User: How can a nanobody grip a site where charged side chains of both signs surround only a little nonpolar surface? The target is an archaeal metallochaperone, or possibly one domain of it.

Target sequence: MEERKVKLRIYGMTCDDCVRTVSRGLKNQEGVRDVKVSLKDGIGEVEFDPTKVSPEGLLKNKVFEKPSHYKATLMEQ

Starting nanobody: QLQLVESGGGLVQAGGSMRLSCAASRNSEFFTVGWHRQAPGKQRELVAKIHFDRTDYADSVKGRFTISRDNTKNTVYLQMNSLKVEDTAVYYCAAYDHITGREYWGQGTQVTVSS

A model of the two together, with the target as the first chain:
């Protein structure tokens, strides 16, 4: 059973409803196991199965697709 | 596009109950959906709203009205109990898409509470 974590920089979140929306969208993606989103820091930590989704695939989540207010970039180093 | 269709309004005696329905034309799981009302000569006011499992109510309806959601039917309900003449208004369903920022409104349904 494989597991990987990445941090995303998430732009456009201004309230708790934004956080809930982004969190639910990421959690609904196949291969995602856990999501923690900080409004204060603008960071999402995503735990996922790397055999089902890639970090680049997380950025293509529908919550980040046009015409969404939200955008994300990878932070992991 | 999202279409919202309200139903369930009508005439009811004070102290009675009524349930309004707001059916969405497609999946609105991520939207905040709310009921607003406008009485003659007054400004439109928020009555209740729901986003995922979170609900909020105007003080004037707390304990009497309950908002709920059935995502399998894309429908939001407003259960109105212990109705008062002051609750008489046109009730509008509204949905806000947090992803795009778009807002959608139904055409409204009349609720009339008689004494």
């Amino acid at each position: 059973m494989e597991e990987r974590k990445v941090k995303l920089r998430i732009y456009g979140m201004t309230c708790d409803d934004c956080v809930r929306t982004v969190s639910r969208g990421l959690k609904n993606q196949e291969g995602v196991r856990d999501v923690k989103v900080s409004l204060k820091d603008g960071i999402g930590e995503v735990e996922f199965d790397p055999t089902k989704v890639s970090p680049e695939g997380l950025l293509k989540n529908k919550v980040f697709e046009k015409p969404s207010h939200y955008k994300a970039t990878l932070m992991e180093q | 596009q999202l279409q919202l269709v309200e139903s369930g309004g009508g005439l009811v005696q004070a102290g009675g109950s009524m349930r309004l329905s707001c059916a969405a034309s497609r999946n609105s799981e991520f939207f905040t959906v709310g009921w607003h009302r406008q009485a003659p000569g007054k400004q439109r006011e928020l009555v209740a709203k729901i986003h995922f499992d979170r609900t909020d109510y105007a003080d004037s309806v707390k304990g009497r009205f309950t908002i709920s959601r059935d995502n399998t039917k894309n429908t939001v309900y407003l259960q109105m109990n212990s109705l008062k003449v002051e609750d008489t208004a046109v009730y509008y369903c509204a949905a806000y898409d947090h992803i795009t920022g778009r807002e959608y409104w139904g055409q409204g349904t009349q609720v009339t509470v008689s004494s």

Reply: It has to make up for the water it strips from those charges. The target's helices present Asp17, Arg20, Arg24 and Lys62 alongside Thr21, Gly25 and Val63, and a loop adds Pro67 through Tyr70. Numbering runs sequentially along each chain, with no antibody scheme. Every structure and outcome here is computed, and none has been confirmed by experiment.

User: The binder's Phe52, in CDR2, rests against target Arg20, Thr21 and Arg24. Does the F52E design bind less or more avidly than the starting one?

Reply: Far less avidly, by prediction, and no reliable pose emerges. Glutamate might seem to suit the arginines, but its charge probably cannot replace a flat ring lying along their side chains.

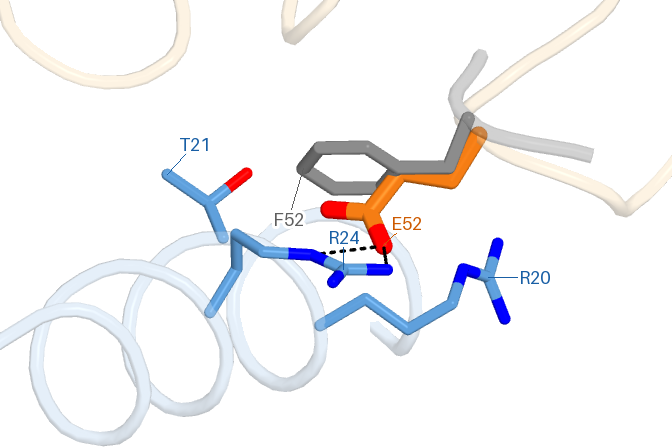
F52E beside target Arg20, Thr21 and Arg24, with the old side chain gray, the new one orange and target residues blue. Dashes in these pictures mark polar contacts in a single prediction; the description keeps to bonds found in a majority of the models.

User: In CDR1, Glu29 forms a salt bridge with target Arg24. Tell me plainly whether E29Q helps or harms binding.

Reply: It harms predicted binding, and the binder's placement becomes uncertain. Glutamine keeps the length but drops the charge, which suggests that the salt bridge matters.

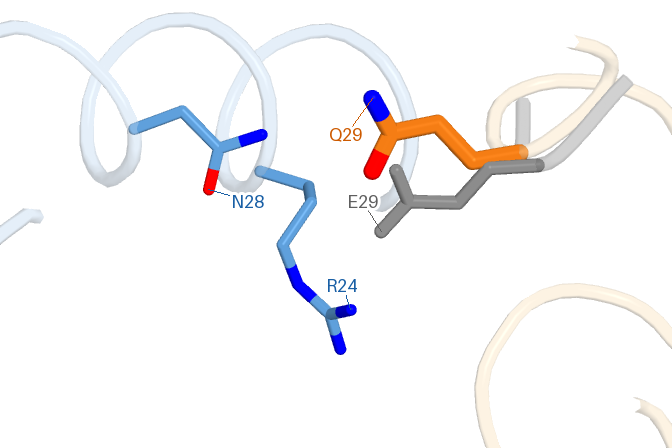
E29Q with target Arg24 and Asn28.

User: The binder's Arg54, in CDR2, lies against target Arg20, positive beside positive. Is R54Q likely to be harmful?

Reply: No, it is predicted to be neutral. Gln54 still touches Arg20, and the binder's His51 gains a hydrogen bond to that arginine. Relieving the repulsion apparently buys little, and the substitution is not kept.

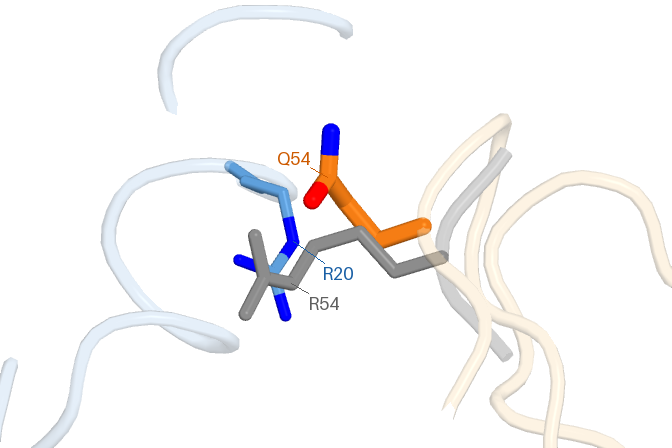
R54Q next to target Arg20.

User: His98, in CDR3, contacts target Asp17 and Thr21 and has a backbone hydrogen bond with Tyr70. Should I expect H98K to boost binding?

Reply: No, expect a steep decline, with no dependable model of the complex. Although lysine could pair with Asp17, a flexible charged chain probably fits this spot less well than a compact ring.

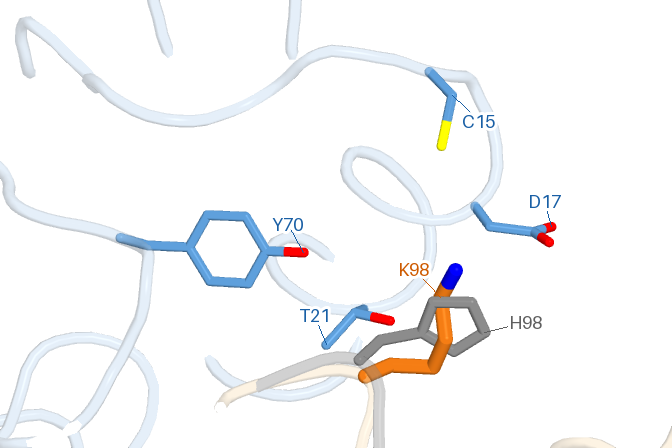
H98K among target Cys15, Asp17, Thr21 and Tyr70.

User: Its neighbor Ile99 touches target Thr21, Val63 and Ser68, and hydrogen bonds to His69, backbone to backbone. Is binding better after I99G, or not?

Reply: Not better; predicted binding is about unchanged. The side chain contacts vanish, as do those of binder Phe30 with target Lys62 and binder His98 with target Thr21. The backbone bond survives and may matter more than isoleucine's packing. Ile99 stays.

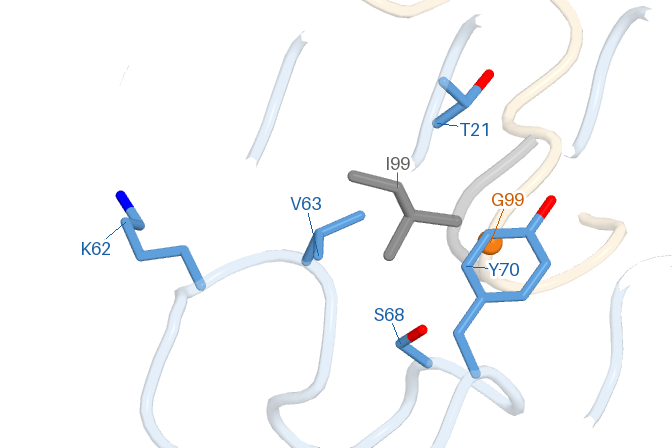
I99G with target Thr21, Val63 and Ser68.

User: Back at the binder's Arg54, beside target Arg20, does R54T bind less or more avidly?

Reply: About equally avidly, as modelled. Thr54 keeps the Arg20 contact, while binder His51 gains a hydrogen bond to Arg20 and touches target Thr21. Those additions bring no clear benefit, and position 54 seems tolerant. The starting design remains the parent sequence.

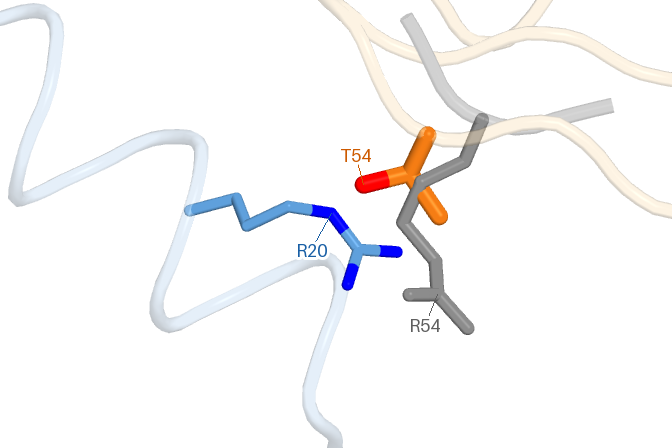
R54T next to target Arg20.

User: E29N replaces the glutamate that pairs with target Arg24. Does it help or harm?

Reply: It harms predicted binding severely, leaving no trustworthy pose. Asparagine is neutral like glutamine but shorter, so both charge and reach probably count here.

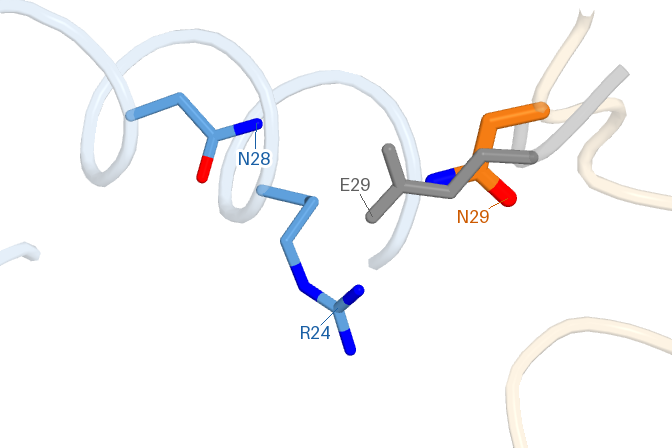
E29N laid onto the parent's pose, with target Arg24 and Asn28.

User: His51, in CDR2, touches target Asp17 and hydrogen bonds to it. Is H51Q likely to be harmful?

Reply: No, it is predicted to be beneficial, and this design becomes the parent sequence. Gln51 hydrogen bonds to the target's Asp17 backbone and Thr21, and lies against Asp17 and Arg20. Binder Thr32 also gains a hydrogen bond to Asp17. This polar network plausibly outweighs the lost contacts of binder Phe30 with target Lys62 and binder Ile99 with target Val63.

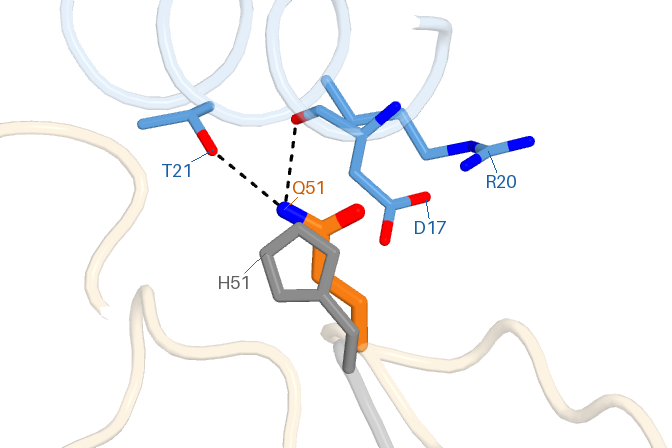
H51Q among target Asp17, Arg20 and Thr21.

User: With Gln51 now bonded to target Asp17 and Thr21, should I expect Q51R to boost binding?

Reply: No, expect a large decline. The pose is unresolved, but arginine is probably too long for that network, and it brings positive charge toward target Arg20.

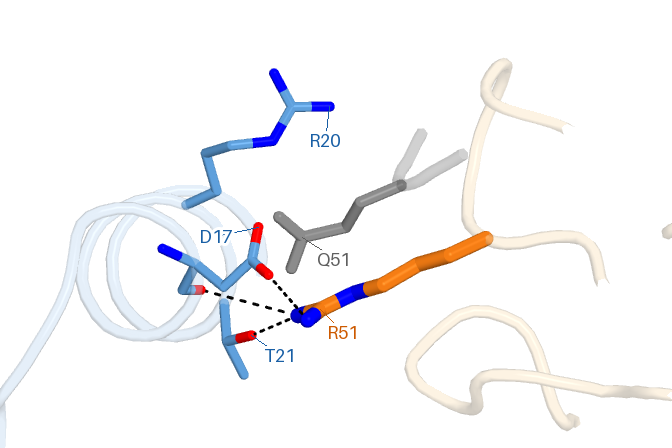
Q51R among target Asp17, Arg20 and Thr21.

User: F52Y adds just a hydroxyl to the ring lying on target Arg20, Thr21 and Arg24. Is binding better, or not?

Reply: It is predicted to be much worse, with no convincing placement of the binder. The hydroxyl may lack room, or be buried without a hydrogen bonding partner.

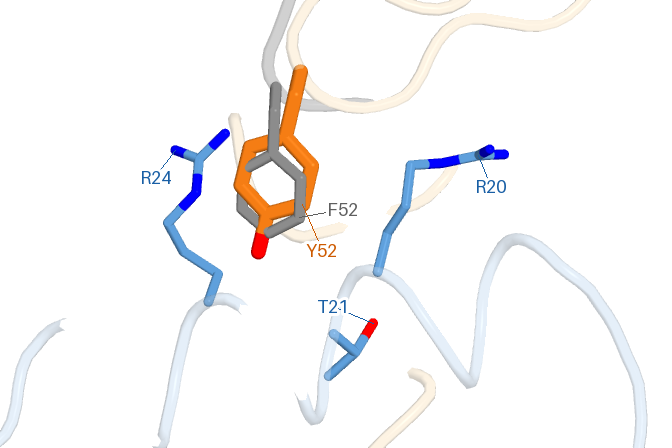
F52Y beside target Arg20, Thr21 and Arg24.

User: Binder His98 now has backbone hydrogen bonds with target His69 and Tyr70, and still touches Asp17 and Thr21. Does H98S bind less or more avidly than the parent sequence?

Reply: Far less avidly, according to the prediction, which settles on no firm pose. Serine is polar but presumably too small to fill the ring's place.

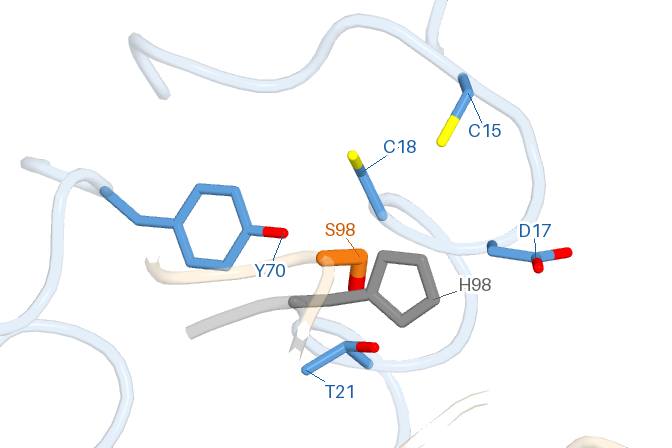
H98S laid onto the parent's pose, with target Asp17, Cys18, Thr21 and Tyr70.

User: H98V puts a nonpolar side chain where that histidine meets target Asp17 and Thr21. Tell me plainly whether it helps or harms.

Reply: It harms computed binding greatly, and the pose is again uncertain. Since lysine, serine and valine all fall short, the site seems to favor histidine's combination of flat shape and polarity.

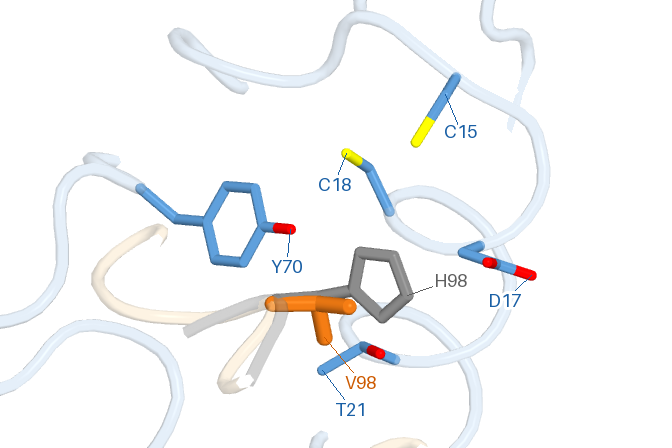
H98V among target Asp17, Cys18, Thr21 and Tyr70.

User: Gly101, in CDR3, only grazes target His69. Is G101Q likely to be harmful?

Reply: No, a benefit is predicted, and G101Q joins H51Q in the parent sequence. Gln101 lies against His69, and binder Ile99 regains its contact with target Val63. The added side chain probably covers loop surface that glycine leaves bare.

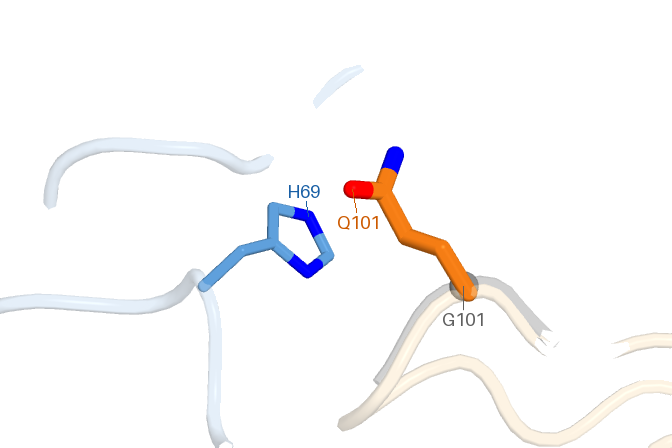
G101Q next to target His69.

User: Binder Arg54 still adjoins target Arg20, while Ile99 touches target Thr21, Val63 and Ser68. Should I expect R54Y+I99F to boost binding?

Reply: Yes, a boost is predicted, and both substitutions enter the parent sequence. Tyr54 rests on Arg20 without repelling it. Phe99 keeps isoleucine's contacts, including the backbone bonding to target His69, and reaches target Lys62. Binder Phe30 also regains Lys62, though binder His98 loses its backbone bond with target Tyr70. Either new ring could improve packing, so neither can take the credit alone.

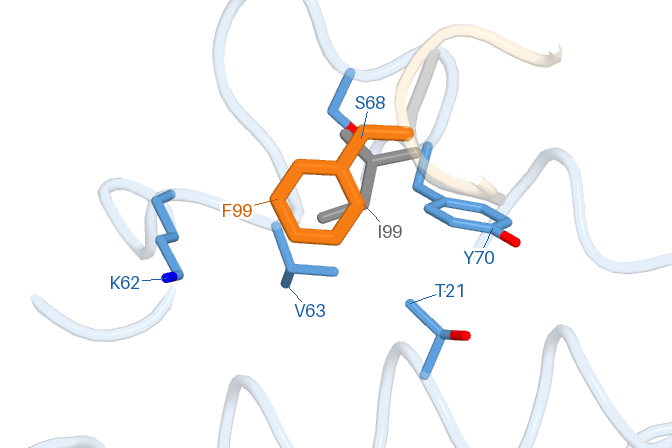
I99F among target Thr21, Lys62, Val63 and Ser68.

User: Phe99 now spans target Thr21, Lys62, Val63 and Ser68. Is binding better after F99N, or not?

Reply: No, it is far worse in the prediction. Asn99 keeps the backbone bonding and touches target Ser68 and Tyr70, but leaves Thr21, Lys62 and Val63, and binder Phe30 loses Lys62. Because glycine is tolerated in the starting design, lost bulk may be only part of the cost: a polar amide probably suits this nonpolar patch poorly.

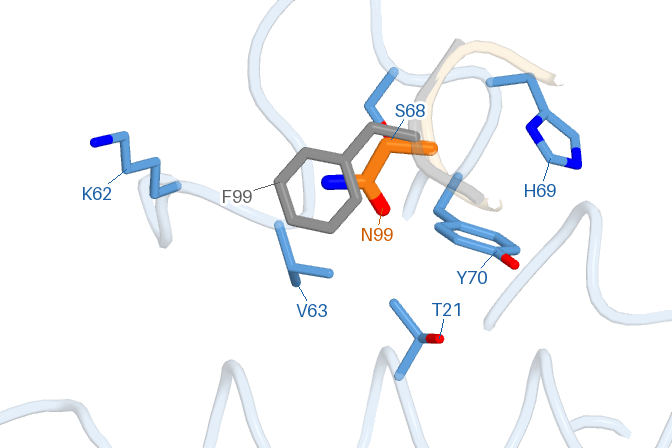
F99N with target Thr21, Lys62, Val63, Ser68 and Tyr70.

User: F52L swaps the ring on target Arg20, Thr21 and Arg24 for a branched hydrocarbon. Does that design bind less or more avidly?

Reply: Much less avidly, as modelled. Leu52 reaches both arginines but misses Thr21. Binder Phe30 gains Thr21 and loses target Lys62, and a new salt bridge from binder Asp53 to Arg24 does not compensate. Together with glutamate and tyrosine, this points to a need for a flat, wholly nonpolar ring.

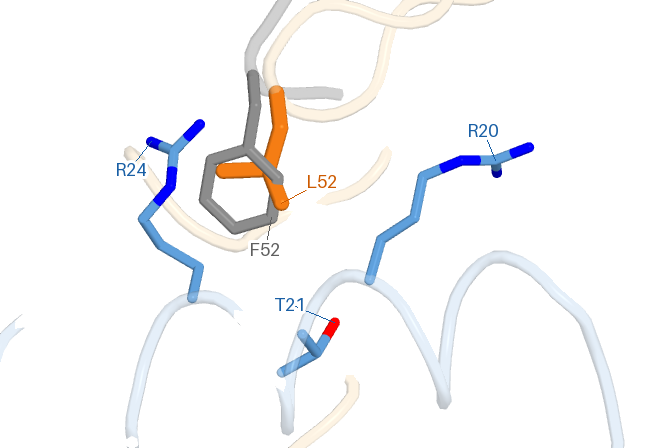
F52L beside target Arg20, Thr21 and Arg24.

User: Lys49, in CDR2, hardly reaches target Asp17, while Phe99 covers the patch around target Val63. Does K49T+F99M help or harm?

Reply: It harms predicted binding badly and yields no credible pose. Losing the ring, or a positive charge near Asp17, could be responsible, but this design cannot separate the two.

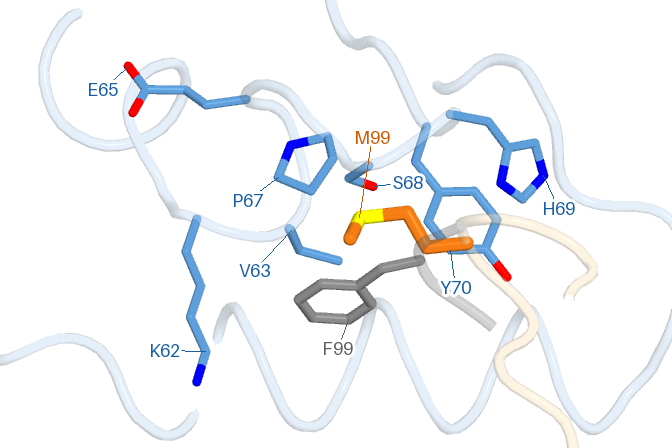
F99M laid onto the parent's pose, with target Lys62, Val63, Ser68 and Tyr70.

User: F99Y retains the ring that meets target Thr21, Lys62, Val63 and Ser68. Is it likely to be harmful?

Reply: Yes, harm is predicted, though less than with asparagine. Tyr99 keeps the backbone bonding and most of the packing, but both it and binder Phe30 lose Lys62. Accommodating the hydroxyl may nudge the ring out of place.

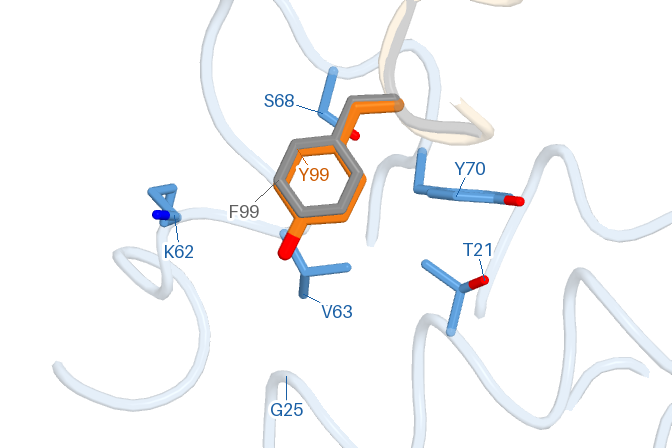
F99Y among target Thr21, Gly25, Lys62, Val63 and Ser68.

User: Which design comes out best overall?

Reply: The one carrying H51Q+R54Y+I99F+G101Q. It is predicted to bind far better than the starting nanobody, and its interface is modelled with confidence.

Its sequence: QLQLVESGGGLVQAGGSMRLSCAASRNSEFFTVGWHRQAPGKQRELVAKIQFDYTDYADSVKGRFTISRDNTKNTVYLQMNSLKVEDTAVYYCAAYDHFTQREYWGQGTQVTVSS

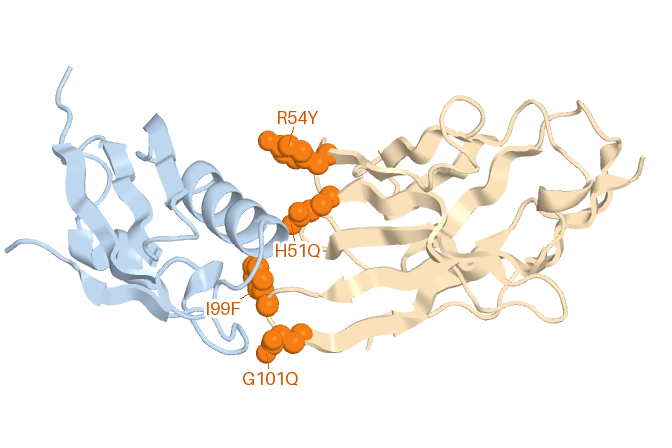
The whole final complex, with the target pale blue, the binder pale orange and side chains that differ from the start as orange spheres.

User: So what does this target want from a binder?

Reply: Along the helices, the predictions favor closely matched side chains: glutamate at binder position 29 for target Arg24, glutamine at 51 to hydrogen bond with target Asp17 and Thr21, phenylalanine at 52 across target Arg20, Thr21 and Arg24, and histidine at 98 beside Asp17 and Thr21.

Toward the loop, they favor backbone bonding from binder position 99 to target His69, with phenylalanine there covering target Lys62 and Val63, and glutamine at 101 against His69. Binder position 54 is more permissive, and its tyrosine is supported only in combination with Phe99.

They disfavor neutralizing the binder's Glu29, replacing the rings at 52 or 98, adding a hydroxyl at 52 or 99, and putting an amide at 99. They also disfavor glutamate at 52, arginine at 51 and lysine at 98, even though each has an opposite charge nearby on the target. At those positions, fit appears to count for more than charge.